Side-chain requirements for a minibinder against a Nocardioides nucleotidyl transferase domain

A surface that mixes hydrophobic and charged groups poses a double problem: a binder must shield the former from water without burying the latter unpaired. The site studied here, on a polymerase nucleotidyl transferase domain-containing protein from Nocardioides, was of this kind. All structures were computed, and the verdicts on binding are likewise predictions, unsupported by any affinity measurement.

Target sequence, possibly a single domain of the protein: MTGKRARVLEPETFSGAGPRAEALLRHRDEVLDVVQSYGGRDVHVFGSVARGTDHDGSDIDLVFFEDRPVSLLASLWMHRQLNEILGASVDVFAAGELPPRTLDAIAPDAVLL

Starting minibinder, 82 residues: MKKSKKKLKLKKKIQKLFDEMEDIMYDMAEKDGFDEEGFDENLDFLRDLLDDLDDDDEEEVYDLFKELYNFLKKKYRKIKKQ

Predicted structure:
Amino acid sequence: MTGKRARVLEPETFSGAGPRAEALLRHRDEVLDVVQSYGGRDVHVFGSVARGTDHDGSDIDLVFFEDRPVSLLASLWMHRQLNEILGASVDVFAAGELPPRTLDAIAPDAVLL
Amino acid sequence: MKKSKKKLKLKKKIQKLFDEMEDIMYDMAEKDGFDEEGFDENLDFLRDLLDDLDDDDEEEVYDLFKELYNFLKKKYRKIKKQ
């Protein structure tokens, strides 16, 4: 079933079987709640987890979208909370802080969480 | 005397961390077309902390700047790899 609204998360948008993917899926709602508390939305997974090549040492790579800039301090706190929730190294980026060339590079792999 | 010397060392370390973070943000803006205005807002916040630094909060500010520097450095490295 495909959602009619861009903000509805579909169960089939992100799926994976590696250890980082499993952690992310287990804590999906918590991750989304943390990002939302800092003004973010539409969290996407990219990198090895999104490609299905993650292993025990892999980072979890996330990008979210925001209407207003998230400060460096708020970004640090979000990073700490997500690392604690997921028990793994999490790299989380606001889309607005990324150069266009970087966004273009991650877009092919990015999957909505 | 010993307290004074420790505090002078912390202020220098905090200043150095600020300079390093500024360099990272500036480098990203120049090389990758990153939006300088967002960086300016972050630097203004950090500069205010540095300018208002007093003897009682130097260790706390140092710990914060060290954590922010390591965080920013990791993000910058990750962005460059993309």
């Amino acid at each position: 079933m495909t959602g009619k609204r861009a903000r509805v998360l579909e169960p089939e948008t992100f799926s994976g079987a590696g250890p980082r993917a499993e952690a992310l899926l287990r804590h999906r709602d918590e991750v989304l709640d943390v990002v939302q508390s800092y003004g973010g939305r539409d969290v996407h997974v990219f990198g090895s987890v999104a490609r299905g090549t993650d292993h025990d040492g892999s980072d979890i790579d996330l990008v979210f979208f925001e209407d207003r800039p998230v400060s460096l301090l708020a970004s640090l706190w979000m990073h700490r909370q997500l690392n604690e929730i997921l028990g793994a190294s999490v790299d989380v980026f606001a889309a607005g802080e990324l150069p266009p060339r970087t966004l273009d590079a991650i877009a092919p792999d990015a999957v909505l969480l | 005397m010993k307290k004074s010397k420790k505090k002078l060392k912390l202020k220098k370390k905090i200043q150095k961390l600020f300079d390093e973070m500024e360099d990272i943000m500036y480098d990203m803006a120049e090389k990758d077309g990153f939006d300088e205005e967002g960086f300016d807002e972050n630097l203004d916040f950090l500069r205010d902390l540095l300018d208002d630094l007093d003897d009682d909060d130097e260790e706390e500010v140092y710990d914060l700047f060290k954590e922010l520097y390591n965080f920013l450095k990791k993000k910058y490295r990750k962005i460059k790899k993309q």

The binder's second and third helices faced a target helix bearing Leu72, Leu73, Leu76 and Arg80, and an adjoining region containing Asp91, Phe93, Glu97 and Pro99. At each step, a script made substitutions in the running best, initially the starting binder, and the variant was compared with it.

1. F45I/F71L/K75D altered binder Phe45, which lay against target Leu73; Phe71, which covered target Leu72, Ser75, Leu76 and His79; and Lys75, which met target Phe93 and paired with Glu97. The variant was a far poorer predicted binder. Ile45 kept its contact, but Leu71 reached only Leu76 and His79, and Asp75 lost the salt bridge. Reduced coverage and an acid near Glu97 were both plausible causes.

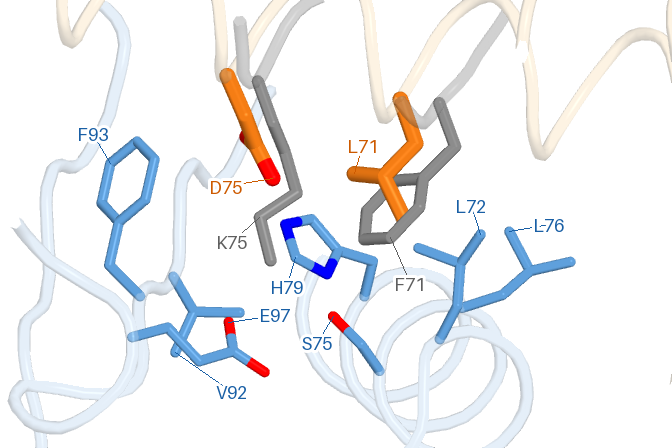
F71L and K75D with target Leu72, Leu76, His79, Phe93 and Glu97, showing old side chains in gray, new ones in orange and target residues in blue. In every panel, a dashed line is a polar contact in that particular model; the text counts only contacts that most of the models share.

2. L68I exchanged binder Leu68, which touched target Leu72 and Leu76, for its isomer. The result was inferior by the score. Ile68 retained only Leu72. Isoleucine branches close to the backbone, which probably suited this helical position less well.

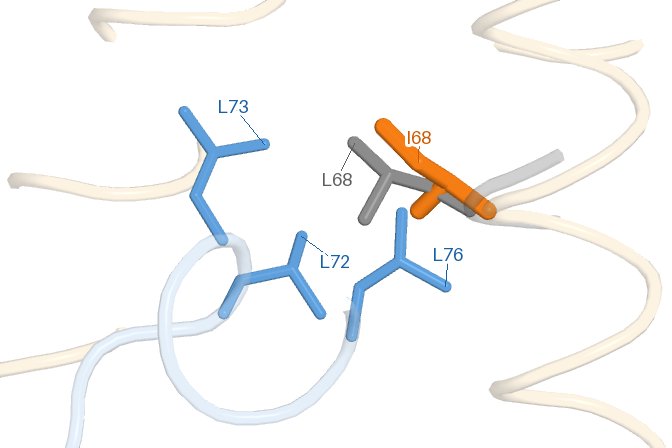
L68I beside target Leu72, Leu73 and Leu76.

3. D32N/F34Y/L68S changed Leu68 again, with two binder loop residues: Asp32, against target Pro99, and Phe34, against target Glu97, Leu98 and Pro99. A much poorer predicted binder resulted. Asn32 kept Pro99, Tyr34 held only Glu97, and Ser68 merely grazed target Leu73 and Leu76. A polar, weakly helix-forming serine facing leucines may have contributed, although its effect was not isolated.

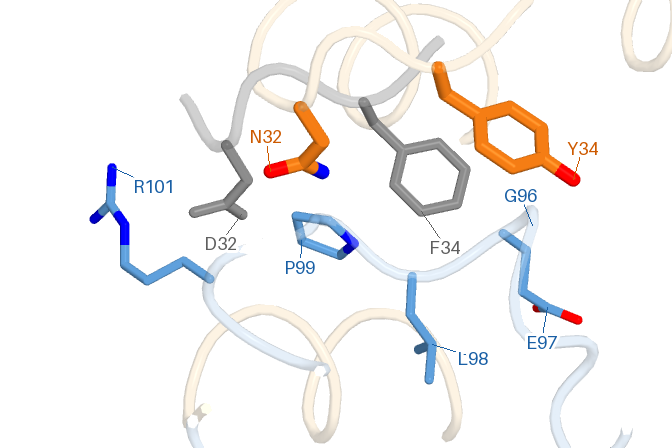
F34Y and D32N near target Glu97, Leu98 and Pro99.

4. E67S/K75Y/I79H replaced binder Glu67, which touched target Leu76 and paired with Arg80; Lys75, the partner of target Glu97; and Ile79, which rested on target Phe93, Leu98 and Pro99. By the score, this design was greatly inferior. It could not be placed reliably on the target, so its contacts were unknown. Removing complementary charges while making position 79 more polar presumably cost too much.

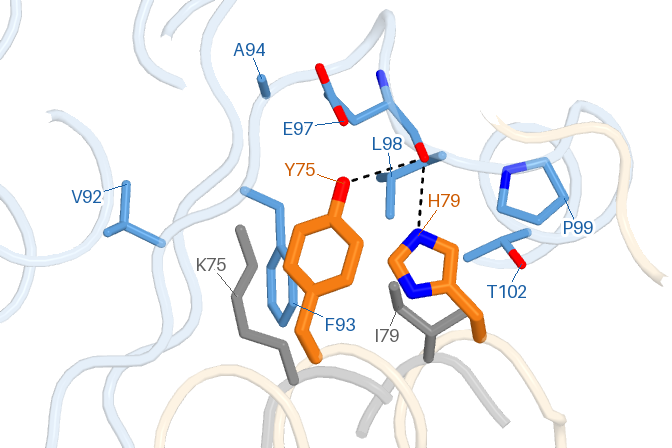
I79H and K75Y with target Phe93, Glu97, Leu98 and Pro99.

5. D32N/L68F/I79Y neutralized binder Asp32, beside target Pro99, and put rings in place of Leu68 and Ile79, which faced the target's helical leucines and Phe93 region, respectively. This too was a far poorer predicted binder. No dependable binding arrangement emerged, leaving crowding by the rings an untested explanation.

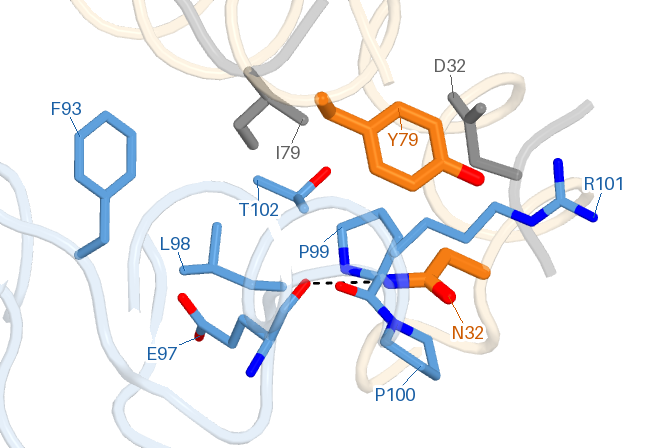
I79Y and D32N with target Phe93, Leu98, Pro99 and Arg101.

6. F34W/K75Y/K78H enlarged binder Phe34, on the target's 97–99 stretch, and replaced Lys75 and Lys78. Both lysines touched target Phe93; the first paired with Glu97, the second with Asp59, Asp61 and Asp91. The combination proved markedly inferior by the score, and its position on the target was uncertain. Neither tyrosine nor a largely neutral histidine would be expected to balance those acids as lysine had.

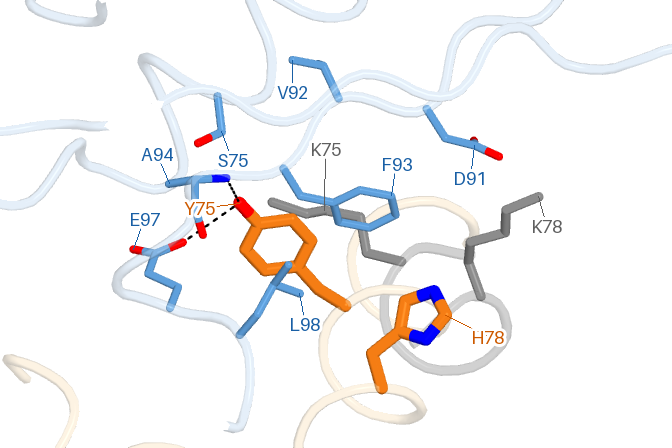
K75Y and K78H with target Asp91, Phe93 and Glu97.

7. G38F/N42Q/Q82L involved binder Gly38, which had no lasting contact; Asn42, which touched target Leu72 and hydrogen-bonded to its backbone; and the terminal Gln82, against target Thr102 and Ile106. The variant was a better predicted binder and became the running best. Phe38 reached target Pro69 and Glu97, while Gln42 kept the hydrogen bond and met target Ser71. Leu82 added target Phe46 and Phe93 to its predecessor's contacts. Greater burial of nonpolar surface was the likely benefit, though no single substitution could be credited.

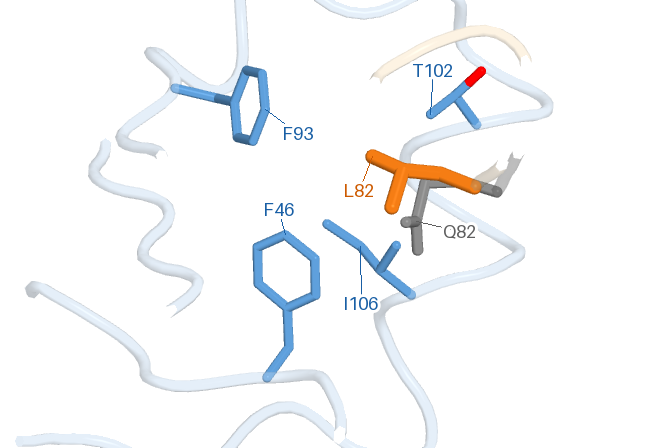
Q82L among target Phe46, Phe93, Thr102 and Ile106.

8. F38K/L68W replaced binder Phe38, on target Pro69 and Glu97, and Leu68, now touching target Leu72, Leu73 and Leu76. The pair gave a poorer predicted binder. Lys38 traded the ring's contacts for a hydrogen bond to the backbone of target Gly96, Trp68 missed Leu73, and binder Gln42 lost its hold on target Ser71 and Leu72. The new polar contacts, including those of binder Lys74 with target Ser89 and Asp91, apparently did not compensate.

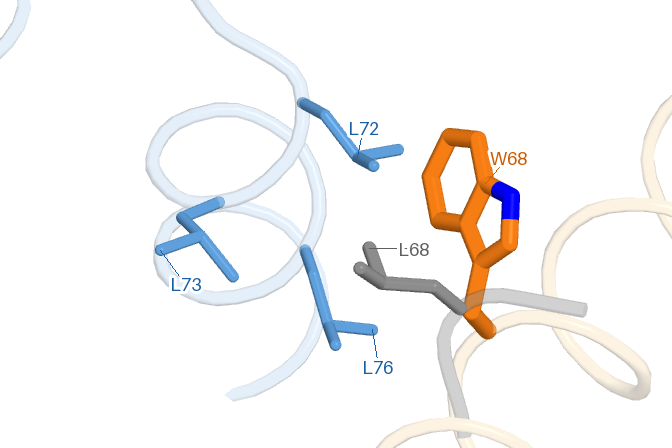
L68W beside target Leu72, Leu73 and Leu76.

9. D32W/L82V enlarged binder Asp32, by then only brushing target Pro99 and Arg101, and shortened Leu82, which lay among target Phe46, Phe93, Thr102 and Ile106. The score placed this variant below the running best. Trp32 settled against Pro99, but Val82 touched only Thr102, suggesting that valine was too short to reach the hydrophobic cluster.

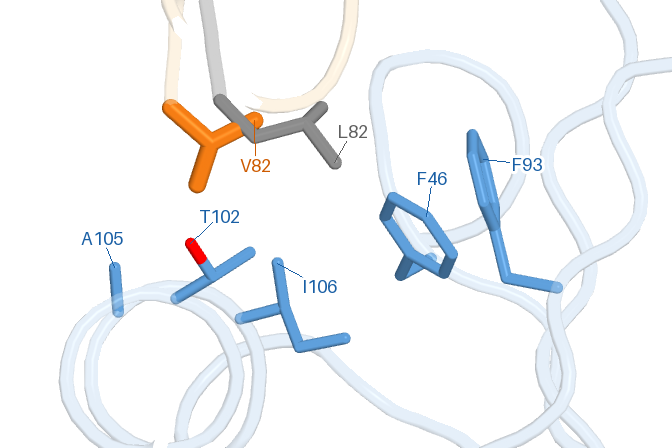
L82V with target Phe46, Phe93, Thr102 and Ile106.

10. L64D/E67D put aspartates in place of binder Leu64, which touched target Leu73, and Glu67, which lay along target Leu76 and paired with Arg80. Superior by the score, this design was carried forward. Asp64 made no persistent contact, and Asp67 kept only the salt bridge. Elsewhere, binder Phe38 gained target Gly96, binder Glu41 met target Pro69, and binder Gln42 added a hydrogen bond to the backbone of target Val70. A better seating of the second helix may have outweighed the local losses.

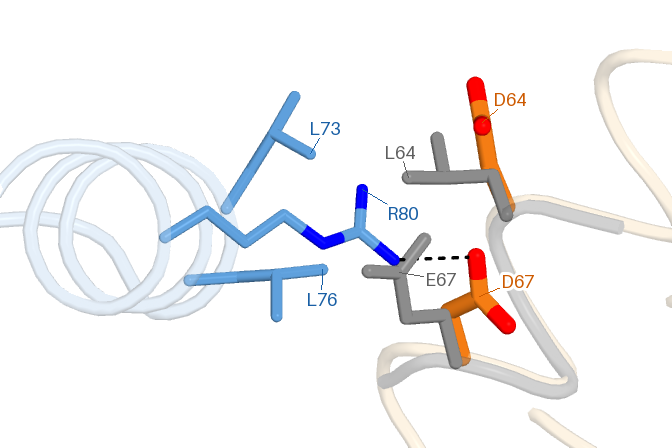
E67D and L64D with target Leu73, Leu76 and Arg80.

11. G33E added an acidic side chain at binder Gly33, a loop residue that skimmed target Pro99 and Pro100. It yielded a poorer predicted binder. Glu33 only brushed those prolines and target Arg101, forming no salt bridge. Binder Phe38 shifted from target Gly96 and Glu97 toward Val70, and binder Glu41 left target Pro69. The loop may have needed glycine's backbone freedom to position the following helix.

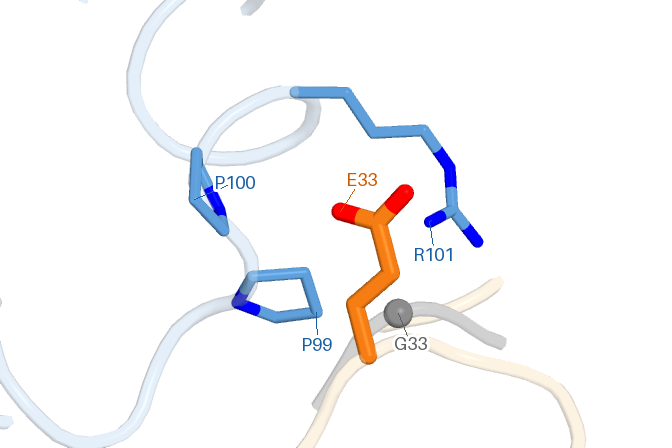
G33E near target Pro99, Pro100 and Arg101.

12. F34Y/D67E/I79S changed binder Phe34, then on target Pro99; Asp67, paired with target Arg80; and Ile79, on target Phe93 and Leu98. The outcome was far inferior by the score. Tyr34 spanned target Glu97 to Pro99, and Glu67 kept the salt bridge and regained target Leu76, but Ser79 lost touch with the target. Binder Phe38 and Glu41 also lost contacts. Uncovering the hydrophobic patch opposite position 79 was a likely cause.

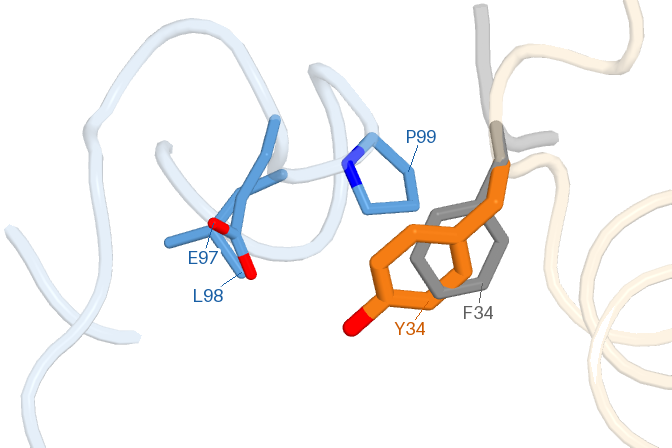
F34Y beside target Glu97, Leu98 and Pro99.

13. F38L/E41F/Q42L rebuilt the face of the binder's second helix, where Phe38 touched target Pro69, Gly96 and Glu97, Glu41 touched Pro69, and Gln42 hydrogen-bonded to the backbone of target Val70 and Leu72. The variant was a much poorer predicted binder. The binder shifted, and none of the new residues engaged the target consistently. Leucine's side chain cannot form glutamine's hydrogen bonds, so an orienting interaction had probably been removed.

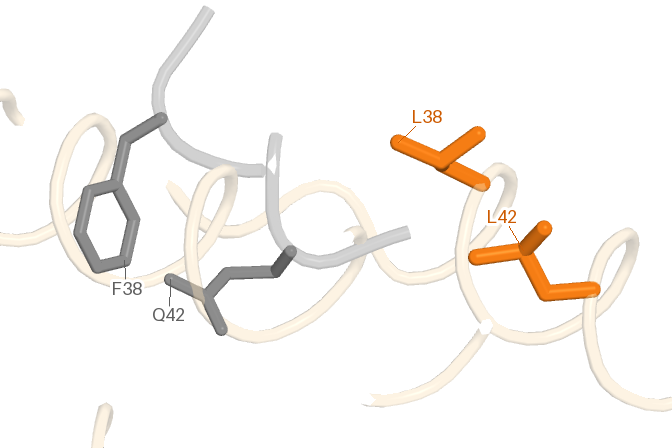
Q42L and F38L, with the old binder superposed on the new pose and no target residue near enough to draw.

14. F39V reduced binder Phe39, a second-helix residue without any regular target contact. This gave a better predicted binder, which took over as the running best. Val39 also stayed clear of the target. However, binder Lys75 gained a hydrogen bond to the backbone of target Val92 and binder Ile79 reached target Pro99, while binder Phe38 left target Gly96. The effect was presumably indirect, perhaps through repacking within the binder.

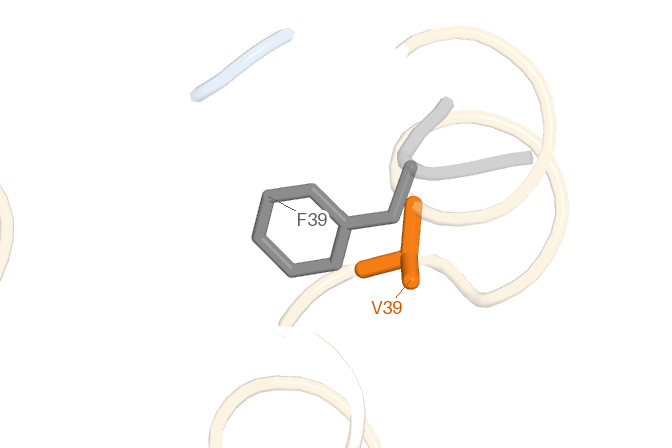
F39V, with no target residue near enough to draw.

15. D67E/F71N lengthened binder Asp67, the partner of target Arg80, and replaced Phe71, which covered target Leu72, Ser75, Leu76 and His79. By the score, the design was greatly inferior. Glu67 preserved the salt bridge, whereas Asn71 touched only Leu76. As in step 1, losing the ring uncovered part of the target helix, making F71N the likelier cause.

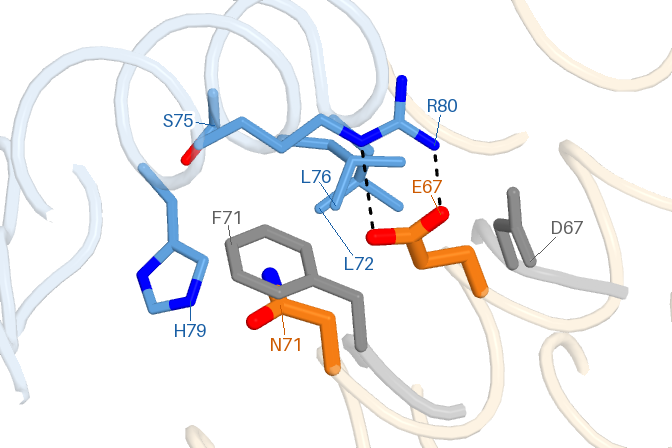
F71N and D67E with target Leu72, Ser75, Leu76, His79 and Arg80.

16. L68P introduced proline at binder Leu68, which touched target Leu72, Leu73 and Leu76. A far poorer predicted binder emerged. Pro68 still met Leu72 and Leu76, but binder Phe34, Phe38 and Glu41 each lost a contact, although Phe38 gained target Pro69. Proline lacks the backbone amide hydrogen that a helix requires, so distortion of the third helix probably spread across the interface.

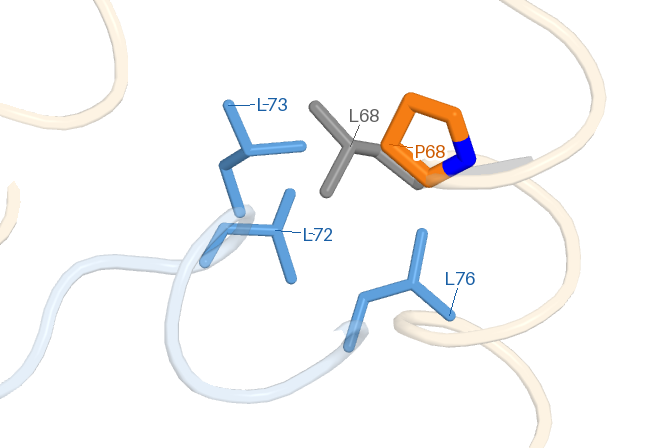
L68P beside target Leu72, Leu73 and Leu76.

17. I79N placed an amide at binder Ile79, which rested on target Phe93, Leu98 and Pro99. This substitution alone was far inferior by the score. Asn79 scarcely reached Leu98, and the hydrogen bonds from binder Gln42 to target Val70 and from binder Lys75 to target Val92 disappeared. Since asparagine is not much smaller than isoleucine, the result pointed to a need for hydrophobic character.

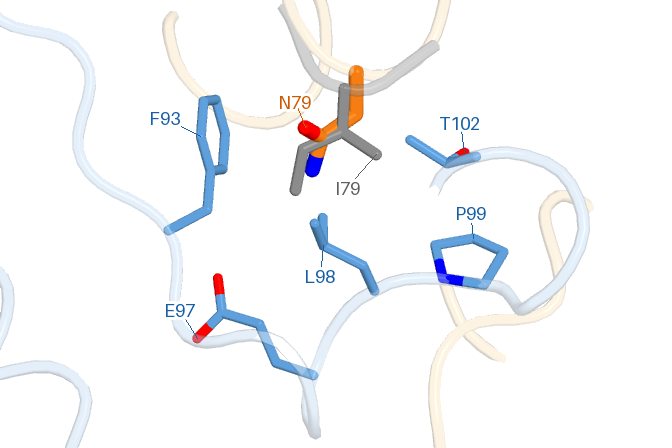
I79N with target Phe93, Leu98 and Pro99.

18. M25Y/L68A/K74R changed binder Met25, which grazed target Leu72; Leu68, on target Leu72, Leu73 and Leu76; and Lys74, by then without a stable partner. The variant was a better predicted binder and was retained. Ala68 kept Leu72 and Leu73, while Tyr25 and Arg74 only brushed target Leu72 and His79, respectively. These contacts did not explain the gain. Alanine's tolerance did suggest that helix compatibility mattered more than bulk at position 68, consistent with the isoleucine and proline results.

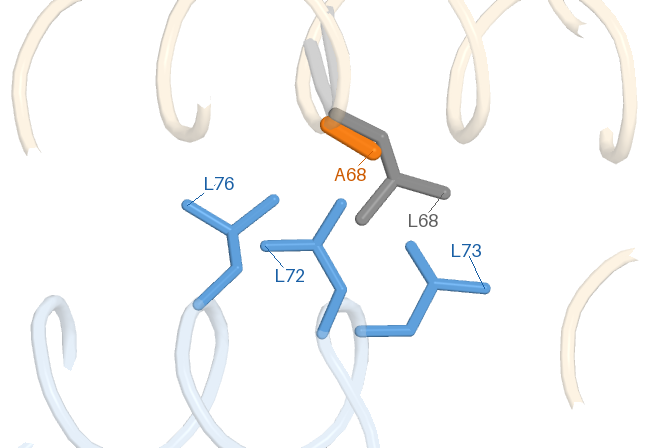
L68A beside target Leu72, Leu73 and Leu76.

19. G33A/D64Y/I79K altered binder Gly33, at the fringe of target Pro99 and Pro100; Asp64, now against target Leu73; and Ile79, on target Phe93 and residues 97–99. It proved much inferior by the score. Ala33 remained peripheral and Tyr64 kept Leu73, but Lys79 disengaged, and binder Lys75 lost target Val92 and Phe93. A new salt bridge between binder Asp32 and target Arg101 apparently could not offset placing a charge at position 79.

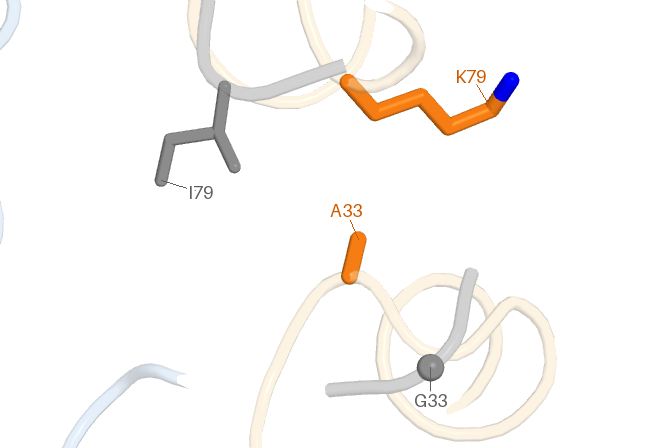
I79K and G33A, with the old binder superposed on the new pose and no target residue near enough to draw.

The best design overall was that of step 18, carrying M25Y/G38F/F39V/N42Q/L64D/E67D/L68A/K74R/Q82L. It was a far better predicted binder than the start, with a confidently modelled interface.

Final sequence: MKKSKKKLKLKKKIQKLFDEMEDIYYDMAEKDGFDEEFVDEQLDFLRDLLDDLDDDDEEEVYDDFKDAYNFLKRKYRKIKKL

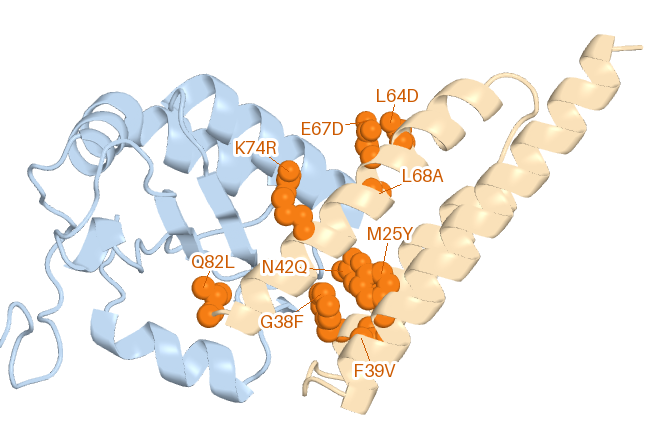
The final complex, with the target in pale blue, the binder in pale orange and side chains differing from the start as orange spheres.

The predictions favored hydrophobic coverage of two target regions. Binder Phe71 spanned the helix from target Leu72 to His79, with Ala68 alongside. Binder Ile79 covered target Phe93, Leu98 and Pro99, and Leu82 extended that coverage to target Phe46. Binder Phe34 and Phe38 flanked this region at target Pro99 and Glu97. The favored polar residues had defined partners: binder Gln42 with the backbone of target Val70 and Leu72, Asp67 with target Arg80, Lys75 with target Glu97, and Lys78 with target Asp59, Asp61 and Asp91. A smaller residue at binder position 39 helped, apparently indirectly.

Single substitutions argued against asparagine at binder position 79, isoleucine or proline at 68, and glutamate at 33. Less directly, the combined substitutions disfavored other polar residues at 79, losing the ring at 38 or 71, shortening Leu82, and removing the hydrogen bonding at 42 or the positive charges at 75 and 78.